User: The target is COMPASS component SHG1 from Saccharomyces cerevisiae.

Target sequence: MAYNQEDSKRLSDKYKKEGHFDKLKREILSNPWNNTEENSESFEQALRKRVASTVKEMVNEDEELIFKNRGLTSALIESQLVKDNYLKLGSKMEGDNGDGEKKFDLDVYVRSKLQDPKLLEMIKGQLQETLNSYEEEANGST

Starting minibinder: SIELRRIAKAIIILLVREALGDAVDERWGERRGEGGRHHDPGAERRRERVFDLFFKFFVKYVLN

A model of the two together, with the target as the first chain:
Amino acid sequence: MAYNQEDSKRLSDKYKKEGHFDKLKREILSNPWNNTEENSESFEQALRKRVASTVKEMVNEDEELIFKNRGLTSALIESQLVKDNYLKLGSKMEGDNGDGEKKFDLDVYVRSKLQDPKLLEMIKGQLQETLNSYEEEANGST
Amino acid sequence: SIELRRIAKAIIILLVREALGDAVDERWGERRGEGGRHHDPGAERRRERVFDLFFKFFVKYVLN
Repeated sequence: MAYNQEDSKRLSDKYKKEGHFDKLKREILSNPWNNTEENSESFEQALRKRVASTVKEMVNEDEELIFKNRGLTSALIESQLVKDNYLKLGSKMEGDNGDGEKKFDLDVYVRSKLQDPKLLEMIKGQLQETLNSYEEEANGST
Repeated sequence: SIELRRIAKAIIILLVREALGDAVDERWGERRGEGGRHHDPGAERRRERVFDLFFKFFVKYVLN
């Protein structure tokens, strides 16, 4: 509708400030990623485990990474992950070679969560709340 | 949809960055001395850009 770029930025800040994005993150991170097993690890556990393994591998191959500042090291490692569109994080880990197990695929998982009707309903409610609050502030202040 | 793919990609970027920062912080803690949360203004600016792109497509996705 009539939301320009400046309005878009103010709305995004308000959505984040109201804690809605943090709640969305928790909904994505806290659920099991592998539906085929009971008590499977959460998406967050799997993601953090694979990221930590990647950091360990890259530091072992280039130990000078630990002598750089942490921001530079993080950026260098991230750039490597982006190069293959995070496929490295979906690779089989040591001892993780079950034929019946799902591949850990970030894109498939996150998209499936965003299509979950319960999550979409929550998202729509949160966004409507932010839009209403934004319009009230805009009208009230000017 | 195109919006769904773009939203998912933005979320993945943000989640991976958070996990990566934590993993690097933990390894720095083993080395000792650099401590806690390291503030990086450039990283904060990059996170803001990704979030703003996320939100733009997010609004379009939800309202369509």

Model: Every structure and binding outcome here comes from computation, not experiment.

User: What does Asp22→Glu + Trp28→Phe do to the binder?

Model: Predicted binding is far weaker, so the starting design remains the incumbent. Asp22 originally forms a salt bridge with target Arg48, and Trp28 lies against target Ile66, Arg70 and Thr73. The variant cannot be placed reliably, leaving no new contacts to explain the loss.

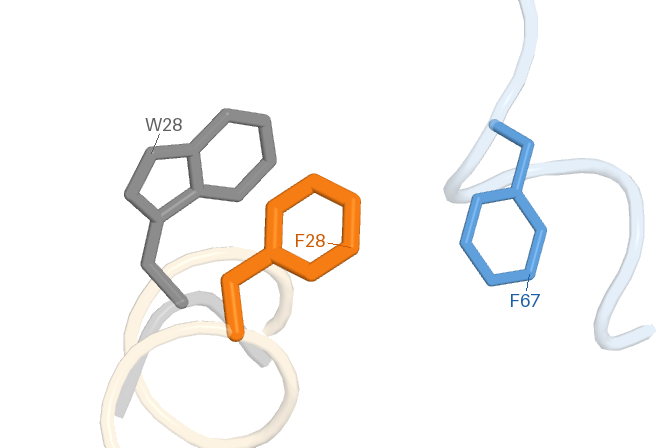
Trp28→Phe near target Phe67, with the old binder overlaid on the new pose, the old side chain gray, the new one orange and the target blue. In every panel, a dashed line is a polar contact in that particular model; the text follows the consensus of the predictions, so the two can differ.

User: And Leu20→Arg?

Model: Expected affinity hardly moves, and the incumbent stays. Arginine gives up leucine's contact with target Val51 but hydrogen-bonds to target Ser74 and pairs with target Glu78. The polar gains may offset the lost nonpolar packing.

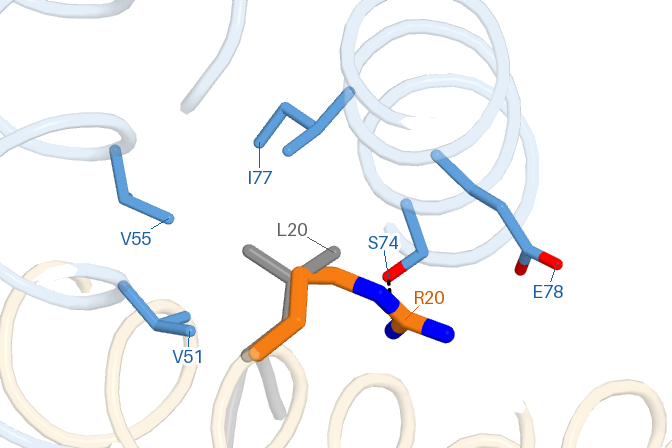
Leu20→Arg among target Val51, Ser74, Ile77 and Glu78.

User: How about Trp28→Phe + Arg31→Phe?

Model: This pair is expected to reduce affinity greatly and is dropped. Phe28 lacks tryptophan's contact with target Thr73, while Phe31 keeps target Ile66 and adds Phe67. The binder also shifts, and its Ile7 leaves target Leu114, so the cost may be spread along the first helix.

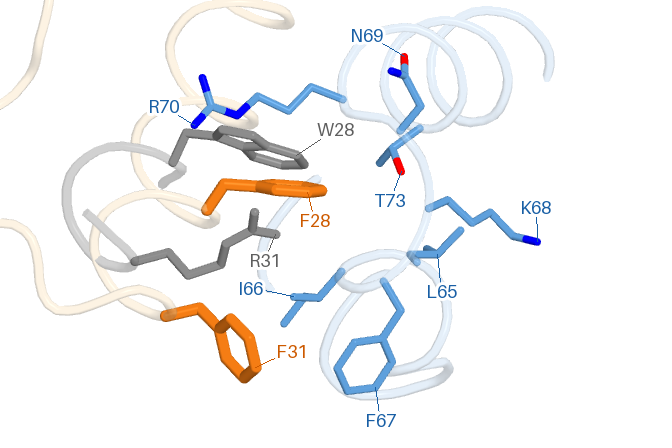
Trp28→Phe + Arg31→Phe beside target Ile66, Phe67, Arg70 and Thr73.

User: What happens with Asp25→Asn + Phe58→Met?

Model: Predicted binding is weaker than the incumbent's. Asp25's salt bridge to target Arg70 becomes a hydrogen bond. Phe58 touches target Tyr15, Leu24 and Ile123, whereas methionine reaches only Ile123. Either the lost charge or the lost ring could be responsible.

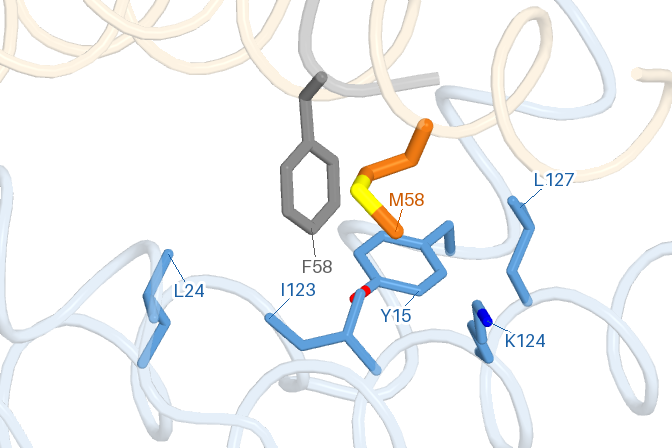
Phe58→Met with target Tyr15, Leu24 and Ile123.

User: What about His38→Phe?

Model: The replacement is expected to enhance affinity, making this variant the incumbent. In the binder's loop, histidine rests on target Arg70 and makes a backbone hydrogen bond to it. Phenylalanine lies against target Asn69 instead, an exchange that does not obviously explain the gain.

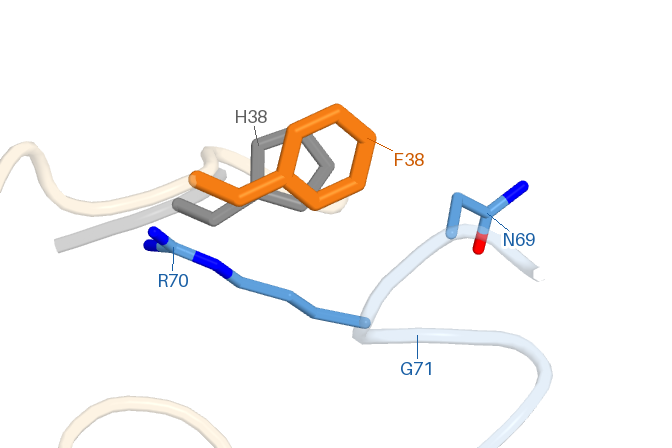
His38→Phe near target Asn69, Arg70 and Gly71.

User: And Phe38→Asp at the same position?

Model: Predicted binding is about the same, so Phe38 stays. Aspartate loses target Asn69 and finds no lasting partner. This suggests that the earlier gain owes little to the ring touching that residue.

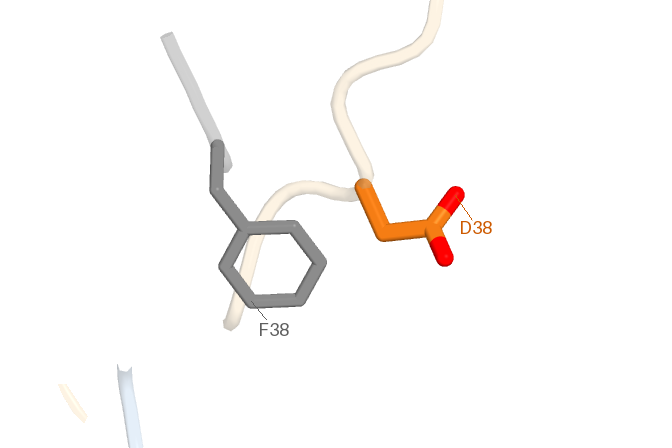
Phe38→Asp, with the old binder overlaid on the new pose and no target residue near enough to draw.

User: How does Val24→Leu + Gly29→Arg fare?

Model: It leaves expected affinity essentially unchanged and is not kept. Leucine retains valine's contact with target Ser74 and trades target Arg70 for Thr73, plausibly an even swap. Neither glycine nor arginine at binder position 29 engages the target consistently.

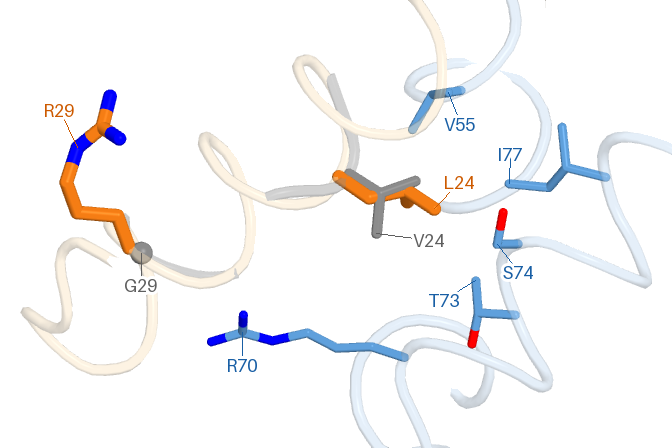
Val24→Leu + Gly29→Arg with target Arg70, Thr73 and Ser74.

User: What does Val24→Asn + Arg27→Gln give?

Model: Slightly stronger predicted binding, and a new incumbent. Asn24 hydrogen-bonds to target Ser74 in place of valine's packing against target Arg70 and Ser74. Gln27 meets target Lys56, where arginine meets Val59. The hydrogen bond may help, as may removing a positive charge near that lysine.

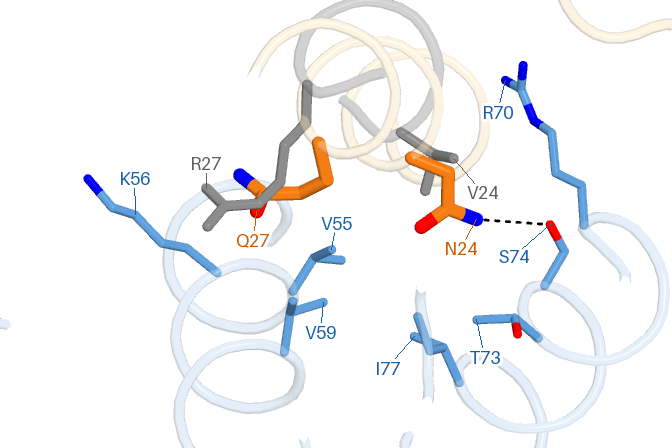
Val24→Asn + Arg27→Gln among target Lys56, Val59, Arg70 and Ser74.

User: And Leu14→Val + Phe38→Asp?

Model: Together they are expected to reduce affinity sharply, so neither is kept. Val14 still touches target Phe21, but Asp38 only grazes target Arg70 and Gly71, where the incumbent's Phe38 now sits. Since aspartate is tolerated earlier, suspicion falls on the shorter Val14, although the loop's contacts have changed too.

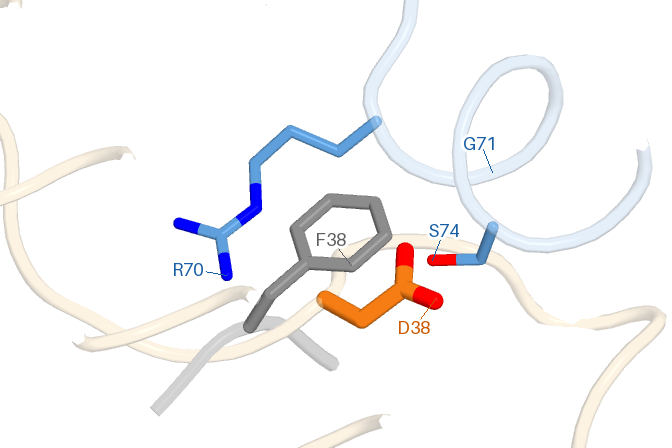
Phe38→Asp near target Arg70, Gly71 and Ser74.

User: What about Arg17→Tyr + Phe55→Thr?

Model: Predicted binding is much weaker, and the incumbent holds. Its Arg17 pairs with target Glu78, and its Phe55 nestles among target Leu11, Ser12, Tyr15 and Leu127. A small polar threonine probably cannot fill that space, but the variant has no dependable bound structure to confirm this.

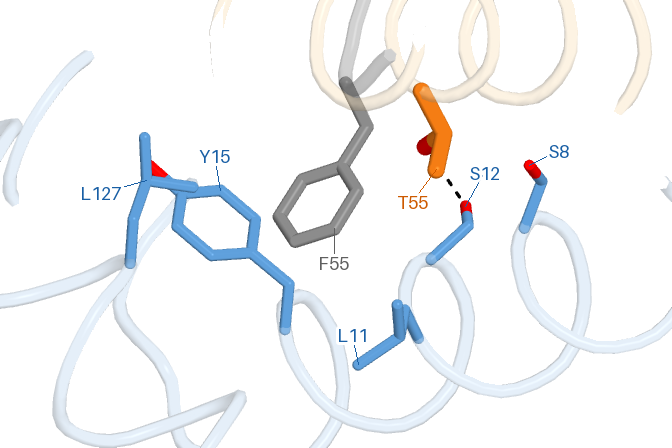
Phe55→Thr with target Leu11, Ser12, Tyr15 and Leu127.

User: How about Asn24→Val + Gln27→Val?

Model: Predicted binding is stronger, and both valines carry forward. Val24 exchanges the hydrogen bond for packing against target Val55, Arg70 and Ser74, while Val27 contacts target Val59 instead of Lys56. With Val24 restored, only Val27 distinguishes this variant from the earlier His38→Phe incumbent. A compact nonpolar side chain therefore seems to suit target Val59 better than arginine does.

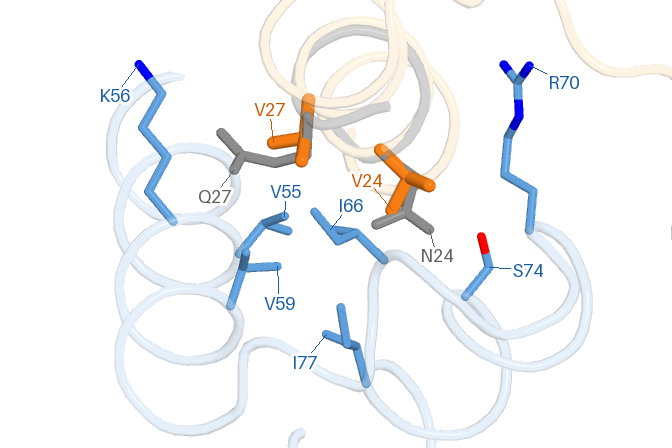
Asn24→Val + Gln27→Val among target Val55, Lys56, Val59, Arg70 and Ser74.

User: What comes of Leu15→Ile + Arg17→Asn?

Model: No real change in affinity is expected, and the incumbent stays. Ile15 keeps leucine's contacts with target Lys25 and Leu29 and adds Leu47. Asn17 replaces the salt bridge to target Glu78 with a hydrogen bond, so both positions largely retain their partners.

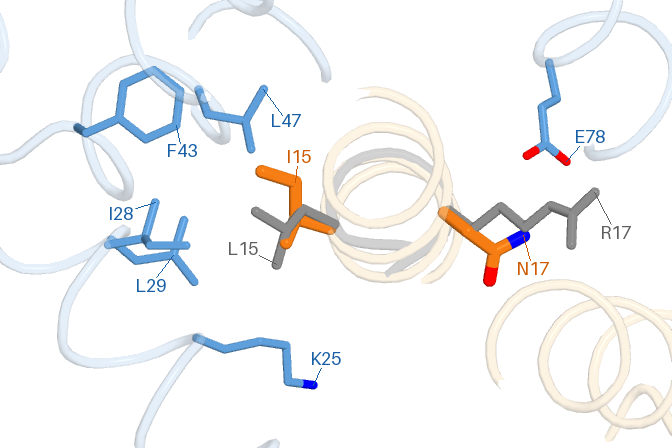
Leu15→Ile + Arg17→Asn with target Lys25, Leu29, Leu47 and Glu78.

User: And Val16→Phe + Arg17→Tyr?

Model: Far weaker predicted binding rules this variant out. Val16 touches only target Tyr86, while phenylalanine also reaches target Val51, Glu78, Leu81 and Leu89. Tyr17 touches target Glu78 without arginine's salt bridge, and binder Glu18 loses its bridge to target Lys25. Despite the added contacts, two bulky rings may crowd the helix.

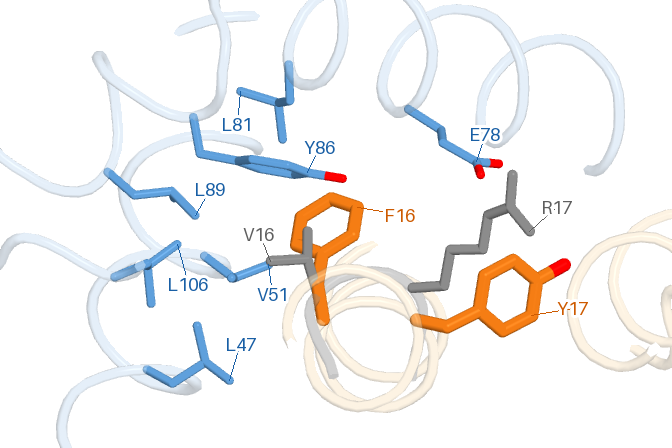
Val16→Phe + Arg17→Tyr among target Val51, Glu78, Leu81, Tyr86 and Leu89.

User: What does Asp52→Phe do?

Model: It is expected to reduce affinity, so the incumbent is unchanged. On the binder's second helix, Asp52 forms a salt bridge with target Lys9 and a hydrogen bond with target Ser12, though it lies near the like-charged target Asp13. Phenylalanine rests against target Ser8 and Lys9, which here apparently fails to repay the lost polar bonds.

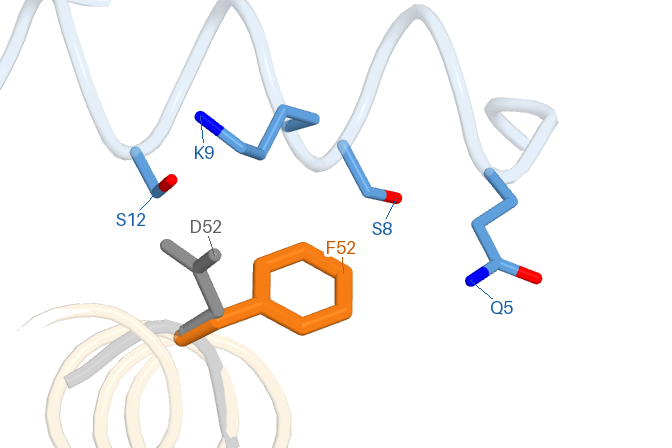
Asp52→Phe beside target Gln5, Ser8, Lys9 and Ser12.

User: And Arg17→Ser + Asp52→Phe?

Model: This combination is expected to enhance affinity and becomes the incumbent. Ser17 loses the salt bridge and only brushes target Glu78, while Phe52 trades aspartate's polar bonds for contact with target Gln5, Ser8 and Lys9. Serine is the only difference from the previous variant, so it earns the credit alongside Phe52, though it is not tried alone. Its small size may let the helix settle, as binder Ile13 gains target Tyr86 and binder Ala23 gains target Val51.

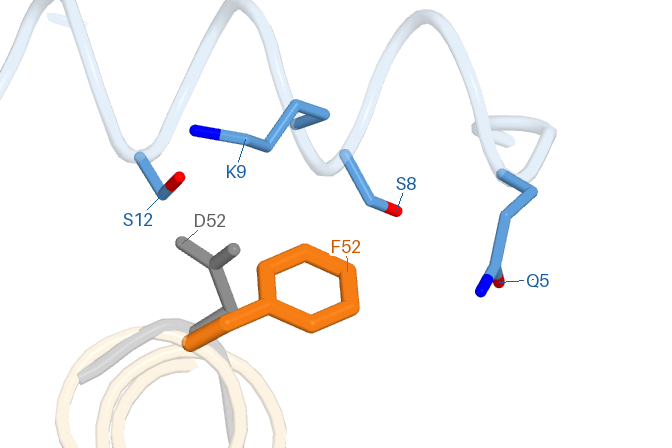
Asp52→Phe with target Gln5, Ser8, Lys9 and Ser12.

User: How does Ile13→Arg + Trp28→Phe compare?

Model: Predicted binding is roughly level with the incumbent's, and neither replacement is kept. Arg13 still lies against target Tyr86, and Phe28 preserves tryptophan's contacts with target Ile66, Arg70 and Thr73. The earlier losses involving Phe28 may thus reflect the accompanying replacements or the different background.

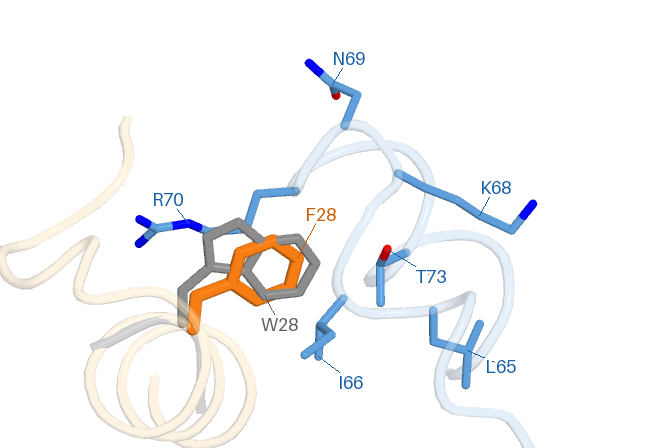
Trp28→Phe near target Ile66, Arg70 and Thr73.

User: What about Ile12→Thr + Glu34→Gln?

Model: Predicted binding is weaker, so the incumbent stands. Ile12 touches target Tyr86, Leu106, Asp107 and Val110, and threonine loses the latter two. Gln34 keeps the loop's backbone hydrogen bond to target Arg70, making the smaller, more polar Thr12 the likelier cause.

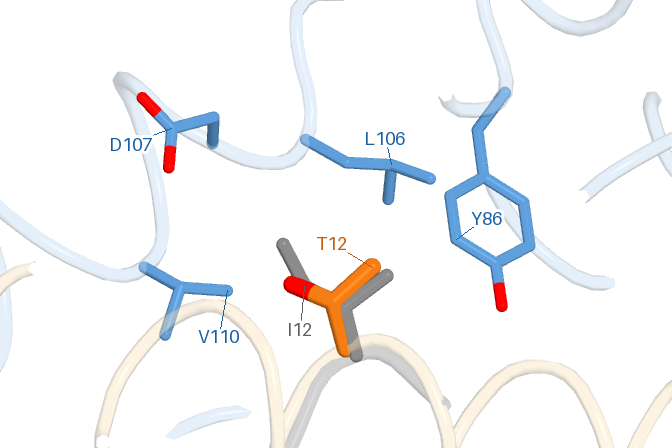
Ile12→Thr among target Tyr86, Leu106, Asp107 and Val110.

User: Which design is best overall?

Model: The one carrying Arg17→Ser + Arg27→Val + His38→Phe + Asp52→Phe. Its predicted binding is far stronger than the starting design's, and its interface is modelled with confidence.

Final sequence: SIELRRIAKAIIILLVSEALGDAVDEVWGERRGEGGRFHDPGAERRRERVFFLFFKFFVKYVLN

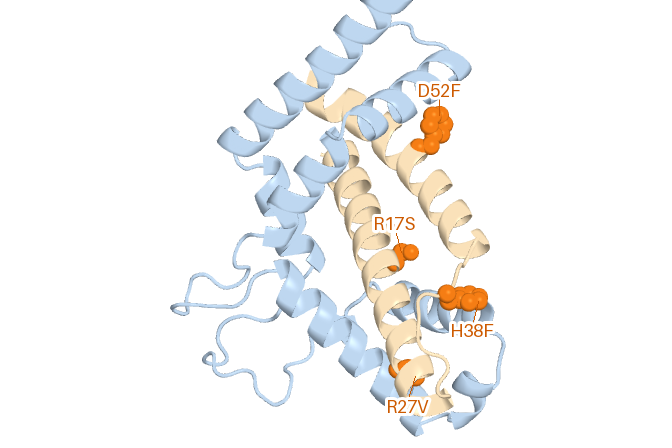
The final complex, with the target pale blue, the binder pale orange and side chains that differ from the start as orange spheres.

User: What does this target want from a binder?

Model: The predictions favor broad nonpolar contact from both helices. On the first, binder Ile11, Ile12 and Leu14 cover target Ile28, Val110, Tyr86 and Phe21, compact Val27 meets target Val59, and an aromatic residue at 28 lies against target Ile66. On the second, binder Phe51, Phe54, Phe55 and Phe58 cover the surface around target Tyr15, Phe21 and Leu24. Binder Glu18, Asp22 and Asp25 add negative charges opposite target Lys25, Arg48 and Arg70.

They also favor small Ser17 together with Phe52, but not Phe52 alone, and phenylalanine over histidine at loop position 38, although the ring may not be essential. The changes to avoid, all inferred from paired replacements, are shrinking binder positions 12, 14, 55 or 58, neutralizing Asp25, lengthening Asp22 or adding Phe31 alongside Phe28, and putting bulky rings at 16 and 17.